Biochemist: A phenylalanine sits on a loop of the target, beside a helical patch of acidic and greasy side chains. The protein is the mRNA interferase MqsR from Burkholderiaceae, and the binder is a nanobody.

The target sequence: MEKRTPHCKLLRIKALIETGKVRLTTSAVVGARQLGFTEREALDVVMSLTDLDFHKSMTTYADHTIWQDVYRPFTVHGDVYLKLTVIDGVLIVSFKER

The starting nanobody: QVQLVESGGGSVQAGGSLRLSCAASGSTFSIAAMGWFRQAPGKEREGVAALVIKDGRTYYANSVKGRFTVSLDNAKNTVYLQMNSLKPEDTALYYCAALGKGRFTIRNEDGYDYWGQGTQVTVSA

Predicted complex (target, then binder):
Amino acid sequence: MEKRTPHCKLLRIKALIETGKVRLTTSAVVGARQLGFTEREALDVVMSLTDLDFHKSMTTYADHTIWQDVYRPFTVHGDVYLKLTVIDGVLIVSFKER
Amino acid sequence: QVQLVESGGGSVQAGGSLRLSCAASGSTFSIAAMGWFRQAPGKEREGVAALVIKDGRTYYANSVKGRFTVSLDNAKNTVYLQMNSLKPEDTALYYCAALGKGRFTIRNEDGYDYWGQGTQVTVSA
Repeated sequence: MEKRTPHCKLLRIKALIETGKVRLTTSAVVGARQLGFTEREALDVVMSLTDLDFHKSMTTYADHTIWQDVYRPFTVHGDVYLKLTVIDGVLIVSFKER
Repeated sequence: QVQLVESGGGSVQAGGSLRLSCAASGSTFSIAAMGWFRQAPGKEREGVAALVIKDGRTYYANSVKGRFTVSLDNAKNTVYLQMNSLKPEDTALYYCAALGKGRFTIRNEDGYDYWGQGTQVTVSA
């Protein structure tokens, strides 16, 4: 399923990151590094997201009750495809060139 | 420390063109990107165009794509905004802004540490 509205508000996502409740998948870490970001800088990108960067929200294939929010921020290292979900904390699922 | 001075604003009829200039001075090596923002009366300030210094990559708001072009003259430390096919809804105070090194996202104005005073653009029907 897909929708054109964020499933989780950026304010909530940023609050969770500020308290350390965040992790990146291995693929997100590798993708960020390939673009020229450190892991900390990739988190700085997430902390700098605006609603203008939002693209869509979608459910996971395995569980239609779990929503993932997709952002496409313009950055100094290129256009980024960024997918995240909130499960207890923030999980950065994808961070790669769009 | 970076200083930004805009010029080139004015009044034109719809369909007309203007070119804005933004001259940067001071610690310009500390700039990662240059951006143009605008604020119409009663509206929030919005990003219009931006240029990444290291590679010349450009970004545009959807409302101005195909009509506006941002460019850089590195020798003069000056960024330009060429505005063609102007519409009344382009009427706004236009600001030049600089994204400092250590900042990464182009469309978040909070990352822009240096701002000019603004130059008025008025487009009449």

Numbering runs sequentially along each chain. How do they meet?

Structural biologist: Every structure and outcome here is computed, and none comes from an experiment. That phenylalanine is the target's Phe74. The nanobody's CDR3 forms backbone hydrogen bonds with it and with Val76, and reaches the helical surface around Glu41 to Ser48. CDR2 touches the target's Phe74 to Asp79 stretch. Each trial mutates the nanobody and is compared with the baseline, the best design so far.

Biochemist: Trial 1 pairs I106L with E109Q in CDR3. Ile106 packs on the target's Phe74 and Thr75, bonding to the Phe74 backbone, while Glu109 has no steady contact. What happens?

Structural biologist: A predicted gain, and both mutations enter the baseline. Leu106 makes the same contacts and Gln109 stays uninvolved, so the contacts don't explain it or single out either mutation.

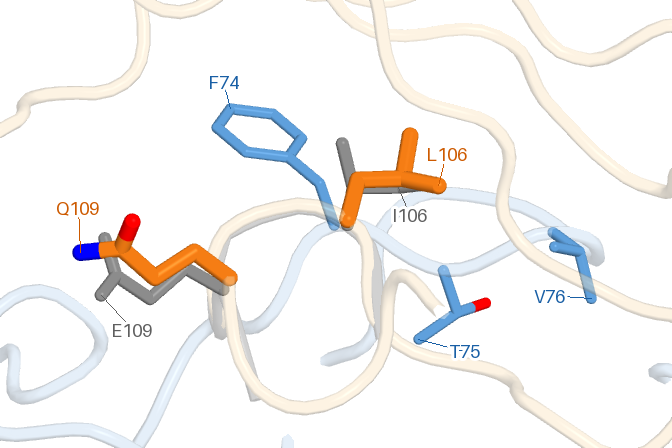
I106L and E109Q with target Phe74, Thr75 and Val76; in close-ups, old side chains are gray, new ones orange and target residues blue. These views use one predicted model apiece and draw its polar contacts as dashes; the discussion ignores those that don't recur across predictions.

Biochemist: Trial 2 is Y59K with R107P. Tyr59, in CDR2, rests on the target's Phe74. Arg107, in CDR3, packs on its Leu52 and Phe74, forms a salt bridge with Asp53 and bonds to the Arg72 backbone. And the result?

Structural biologist: The predicted loss is large, and the nanobody has no reliable placement. Proline cannot form a salt bridge and lysine has no ring to offer Phe74, so either could be responsible.

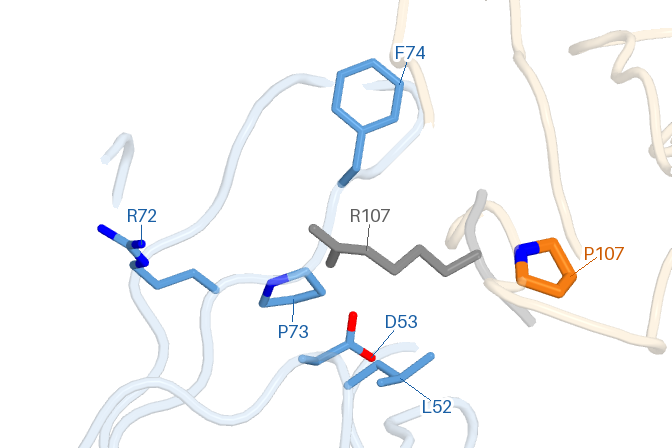
R107P with target Leu52, Asp53 and Arg72 to Phe74.

Biochemist: In trial 3, K54S replaces a CDR2 lysine that hydrogen-bonds to the target's His77. Does it matter?

Structural biologist: The prediction is essentially unchanged, so the baseline keeps lysine. Ser54 has no lasting contact, which suggests the bond adds little.

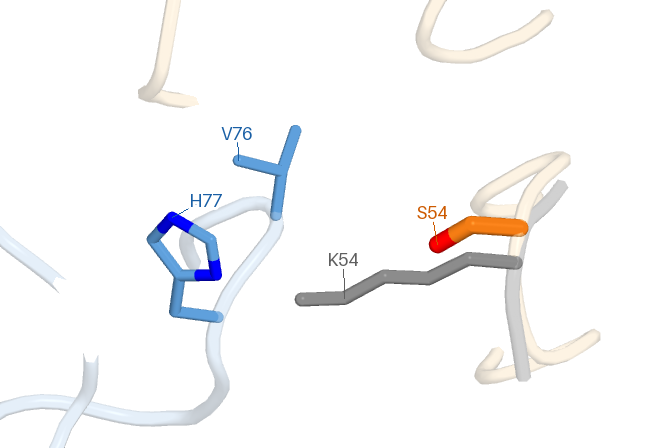
K54S with target Val76 and His77.

Biochemist: Trial 4 is G111E, at a CDR3 glycine with no steady hold on the target. What does a side chain do there?

Structural biologist: It brings a predicted gain and is carried forward. Glu111 packs on the target's Ser48. The nanobody's Thr105 now hydrogen-bonds to that serine, and Arg107 to the target's Leu52 backbone. Replacing a flexible glycine may steady the loop.

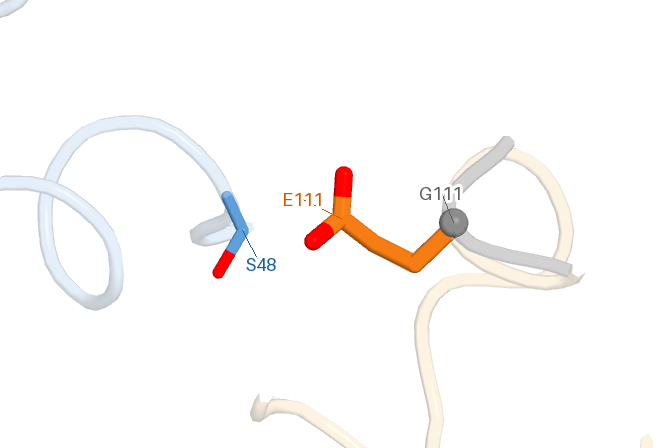
G111E with target Ser48.

Biochemist: Trial 5 tries L106Y, where leucine lies on the target's Phe74 and Thr75. How does a ring fare?

Structural biologist: It gives a large predicted loss. Tyr106 keeps that packing and the backbone bond, but the nanobody's Arg57 leaves the target's Gly78, and Thr105 leaves Val45. Perhaps the extra bulk shifts neighboring residues.

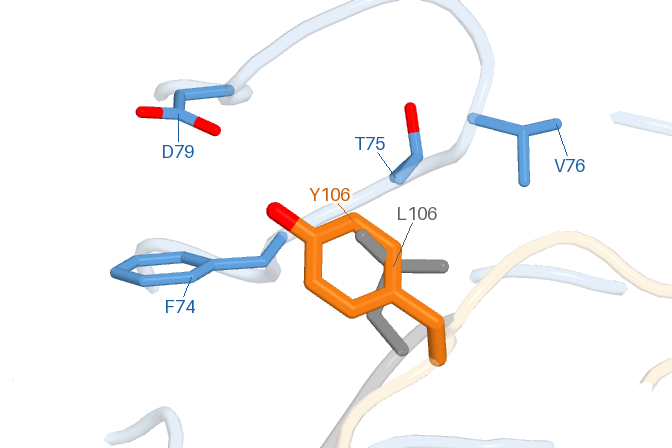
L106Y with target Phe74 to Val76 and Asp79.

Biochemist: Trial 6 combines L99D and R107N. Leu99, in CDR3, only grazes the target's Val76, while Arg107 engages its Leu52, Asp53 and Phe74. What follows?

Structural biologist: A large predicted loss, with no trustworthy arrangement of the complex. Asparagine lacks arginine's reach and charge, and aspartate may be unwelcome near a valine. Their effects can't be separated.

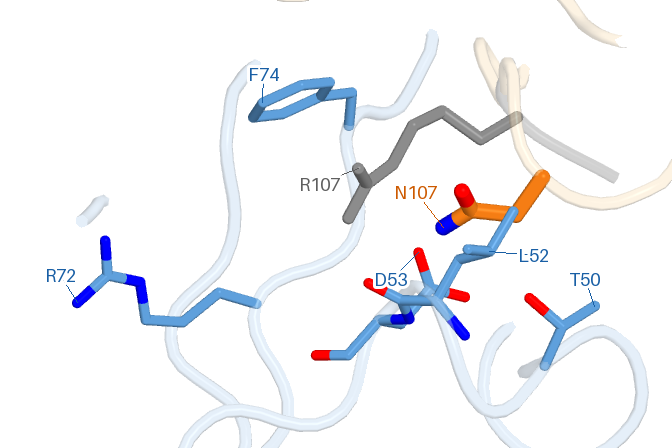
R107N, laid onto the earlier design's pose, with target Thr50, Leu52, Asp53, Arg72 and Phe74.

Biochemist: Trial 7 has L99A and F104T. Leu99 again just brushes Val76. Phe104, in CDR3, covers the target's Phe37, Glu41, Asp44, Val45 and Val76, and bonds to the Val76 backbone. How do they do?

Structural biologist: Together they produce a predicted loss. Ala99 makes no steady contact, and Thr104 retains only Val45 and the backbone bond. Nearby contacts rearrange, with the nanobody's Val52 and Arg57 reaching the target's Phe74. Uncovering the helical patch is a likely cost, though alanine may contribute.

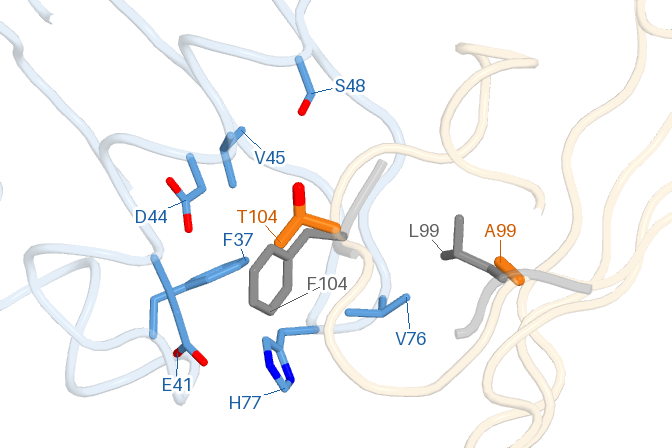
F104T and L99A with target Phe37, Glu41, Asp44, Val45, Ser48, Val76 and His77.

Biochemist: Trial 8 is N108L. This CDR3 asparagine hydrogen-bonds to the backbone of the target's Ser48 and packs on Thr50. What about leucine?

Structural biologist: The models show a large loss. Leu108 touches both residues, but its side chain cannot hydrogen-bond. The bonds from the nanobody's Thr105 to Ser48 and from Arg107 to the Leu52 backbone also go, although Tyr59 gains one to the target's Asp79. The amide probably anchors a small polar network.

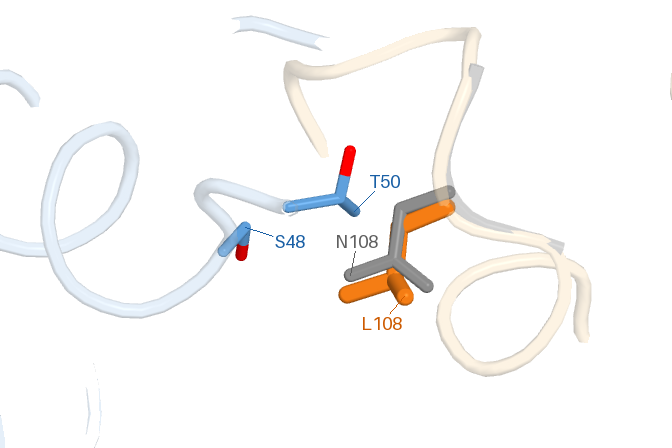
N108L with target Ser48 and Thr50.

Biochemist: Trial 9 makes R107M alone, at the arginine that lies on the target's Leu52 and Phe74 and pairs with Asp53. Where does that leave things?

Structural biologist: At a predicted loss. Met107 only skims Phe74, without the salt bridge or the bond to the Leu52 backbone. Length alone seems insufficient without the charged, hydrogen-bonding tip.

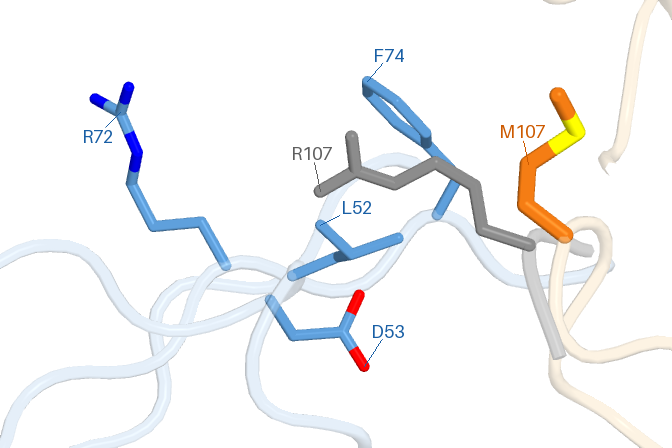
R107M with target Leu52, Asp53, Arg72 and Phe74.

Biochemist: Trial 10 is R57M, in CDR2. Arg57 bonds to the target's Thr75 backbone, packs on Gly78 and forms a salt bridge with Asp79. What changes?

Structural biologist: There is no real predicted change, and the baseline stands. Met57 keeps only the Gly78 packing. These polar contacts may be worth little more than the interactions with water they replace.

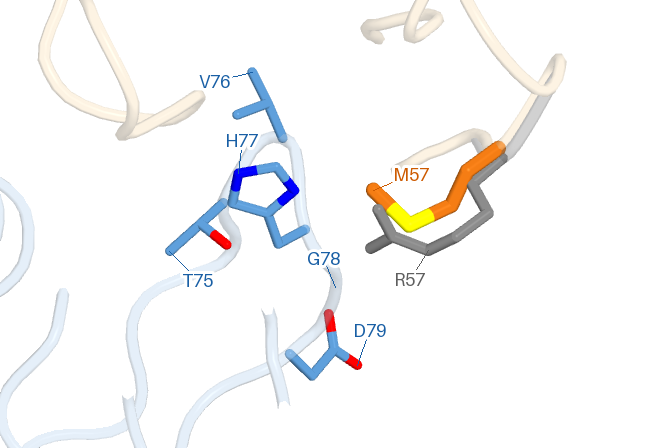
R57M with target Thr75 to Asp79.

Biochemist: Trial 11, F104D, replaces the ring spanning the target's Phe37, Glu41, Asp44, Val45 and Val76. What is the effect?

Structural biologist: A large loss is predicted. Asp104 keeps the backbone bond but packs only on Asp44 and Val45, setting its negative charge near that of the target's Asp44. Repulsion probably compounds the missing cover.

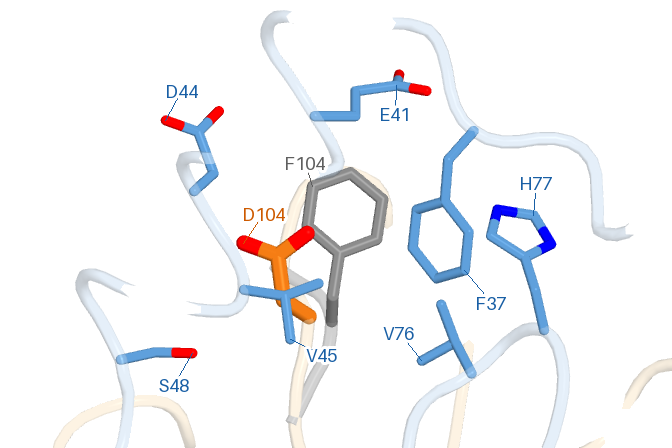
F104D with target Phe37, Glu41, Asp44, Val45, Ser48, Val76 and His77.

Biochemist: Trial 12 joins V52I and L106R. The nanobody's Val52, in CDR2, touches the target's Val76, and Leu106 sits on its Phe74 and Thr75. How does that go?

Structural biologist: It comes out as a large predicted loss, and the docking is too uncertain to read. A long, charged arginine may suit that packing spot poorly, but isoleucine could also crowd Val76.

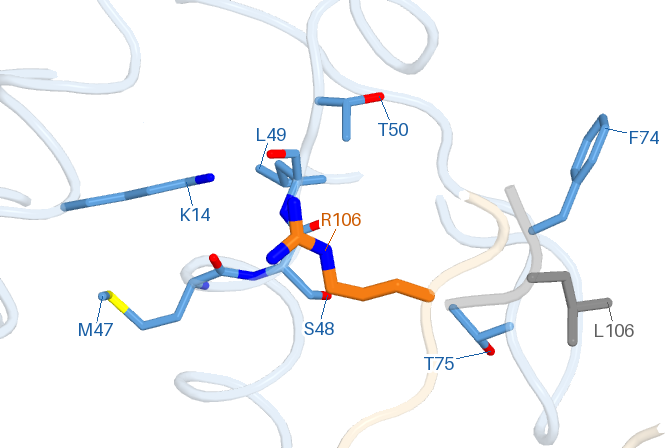
L106R, laid onto the earlier design's pose, with target Lys14, Met47 to Thr50, Phe74 and Thr75.

Biochemist: Trial 13 is T105F with L106Y. Thr105 packs on the target's Val45 and Ser48 and hydrogen-bonds to the serine, while Leu106 holds Phe74 and Thr75. What do adjacent rings do?

Structural biologist: They give a predicted loss, milder than L106Y alone. Phe105 extends to the target's Leu49 and Pro73, while Tyr106 adds Val76 but gives up the Phe74 backbone bond. The wider packing at 105 may partly offset the tyrosine.

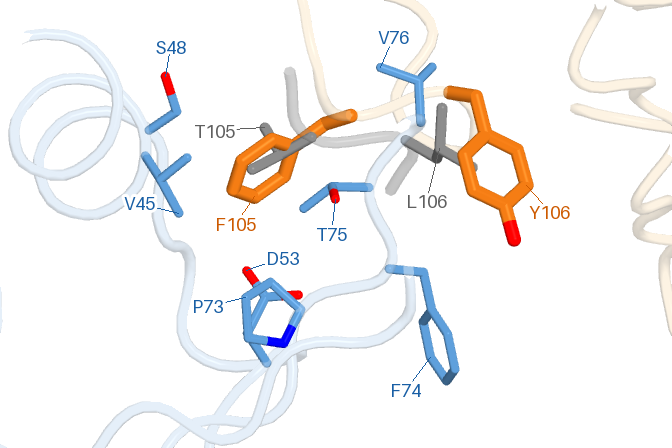
T105F and L106Y with target Val45, Ser48, Asp53 and Pro73 to Val76.

Biochemist: Trial 14 puts R107Y at the arginine contacting the target's Leu52, Asp53 and Phe74. What is the verdict?

Structural biologist: Predicted binding suffers a large loss. Tyr107 packs on Phe74 but engages neither Leu52 nor Asp53. As with methionine, the missing polar tip is the likely problem.

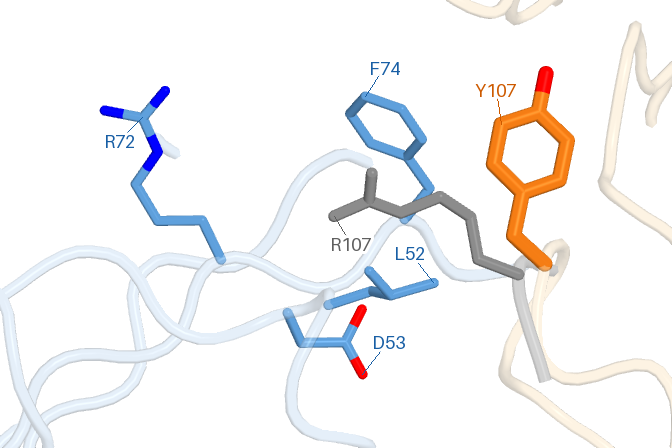
R107Y with target Leu52, Asp53, Arg72 and Phe74.

Biochemist: Trial 15 couples L99D with L106I. Leu99 is at the fringe of the target's Val76, and Leu106 is against Phe74 and Thr75. What comes of it?

Structural biologist: The outcome is a large predicted loss, with no dependable binding geometry. The starting design accommodates isoleucine at 106, so suspicion falls on Asp99, though it is never tried alone.

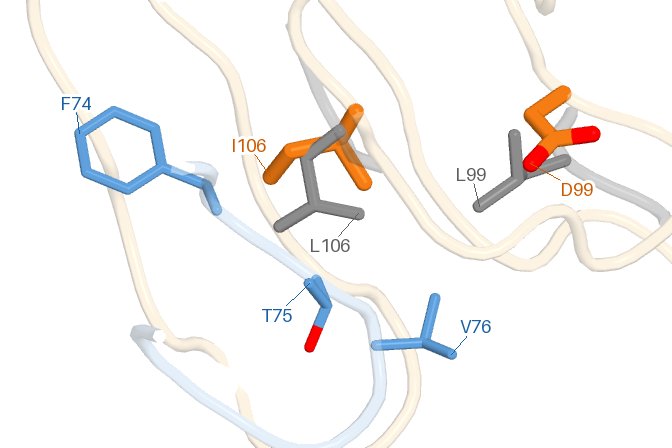
L106I and L99D with target Phe74 to Val76.

Biochemist: Trial 16 is F104A plus R107Q. Phe104 covers the target's helical patch and Val76, and Arg107 links its Leu52, Asp53 and Phe74. What do the models say?

Structural biologist: They predict a large loss. Ala104 keeps just Val45 and the backbone bond, and Gln107 just Phe74. Both the nonpolar cover and the salt bridge are gone, and each probably contributes.

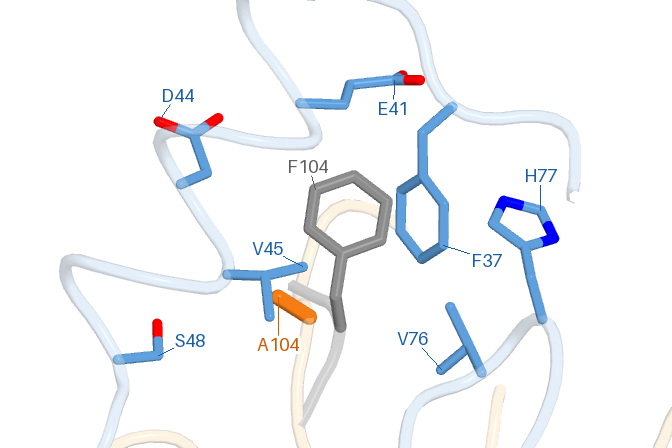
F104A with target Phe37, Glu41, Asp44, Val45, Ser48, Val76 and His77.

Biochemist: Trial 17 is F104L, again at the ring lying between the target's Phe37, its helical patch and Val76. How does leucine compare?

Structural biologist: It is about level in the predictions, so phenylalanine stays. Leu104 still reaches Phe37, Glu41, Asp44 and Val45 and keeps the backbone bond, though not the Val76 packing. Nonpolar reach appears to matter more than aromaticity.

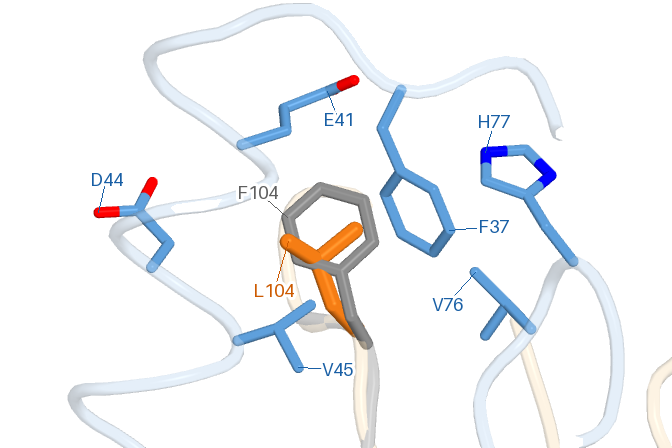
F104L with target Phe37, Glu41, Asp44, Val45, Val76 and His77.

Biochemist: Trial 18 is T105I. The threonine touches the target's Val45 and Ser48, with a hydrogen bond to the latter. What happens without its hydroxyl?

Structural biologist: The result is a predicted gain, and Ile105 joins the baseline. It keeps both packing partners and adds the target's Leu49 and Pro73, while the nanobody's Glu111 takes over bonding to Ser48. Isoleucine seems to fill a greasy hollow more completely.

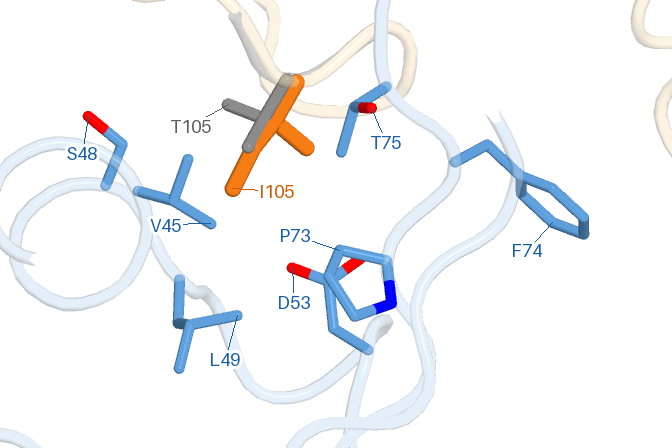
T105I with target Val45, Ser48, Leu49, Asp53 and Pro73 to Thr75.

Biochemist: Trial 19 is F104V. In this baseline Phe104 touches the target's Phe37, Glu41, Asp44, Val45, Val76 and His77. How does valine do?

Structural biologist: It incurs a large predicted loss. Val104 keeps the backbone bond but packs only on the target's Phe37 and Thr75, and Glu111 stops packing on Ser48. Unlike leucine, valine is probably too short to span the patch.

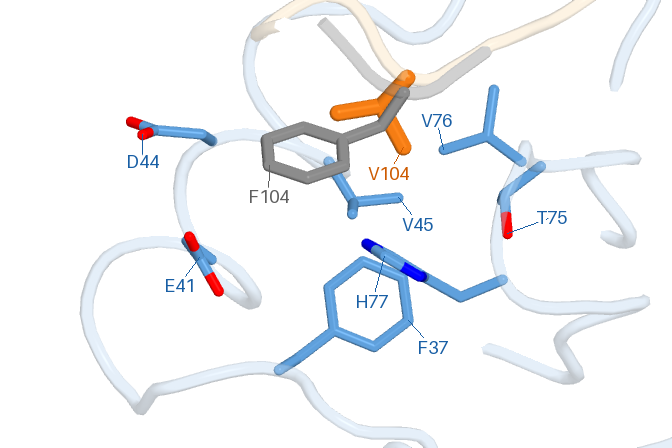
F104V with target Phe37, Glu41, Asp44, Val45 and Thr75 to His77.

Biochemist: Which design is best overall?

Structural biologist: The one from trial 18, carrying T105I, I106L, E109Q and G111E. It shows a large predicted gain over the start, with a confidently modelled interface.

Its sequence: QVQLVESGGGSVQAGGSLRLSCAASGSTFSIAAMGWFRQAPGKEREGVAALVIKDGRTYYANSVKGRFTVSLDNAKNTVYLQMNSLKPEDTALYYCAALGKGRFILRNQDEYDYWGQGTQVTVSA

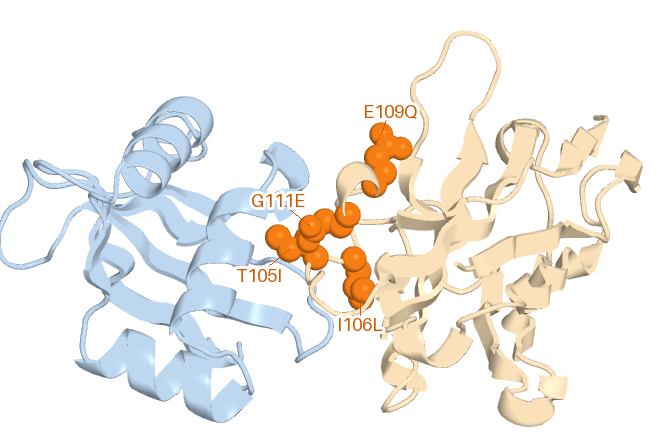
The final complex, with the target pale blue, the binder pale orange and side chains that differ from the start as orange spheres.

Biochemist: So what does this target want from a binder?

Structural biologist: The predictions favor a CDR3 whose backbone pairs with the target's Phe74 and Val76, with positions 104 to 108 carrying the interface. They favor phenylalanine or leucine at 104 to cover the patch around Phe37 and Val45, isoleucine at 105 to reach Leu49 and Pro73, and a moderate aliphatic side chain such as leucine at 106.

The other end of that stretch is polar. Arginine is preferred at 107, by the target's Leu52 and Asp53, although the final model shows its backbone bond and packing without the salt bridge. Asparagine at 108 and glutamate at 111 hold the target's Ser48. The CDR2 hydrogen bonds from 54 and 57 look dispensable individually.

The models disfavor short or acidic side chains at 104, tyrosine at 106, replacing Arg107, leucine at 108 and, less certainly, aspartate at 99.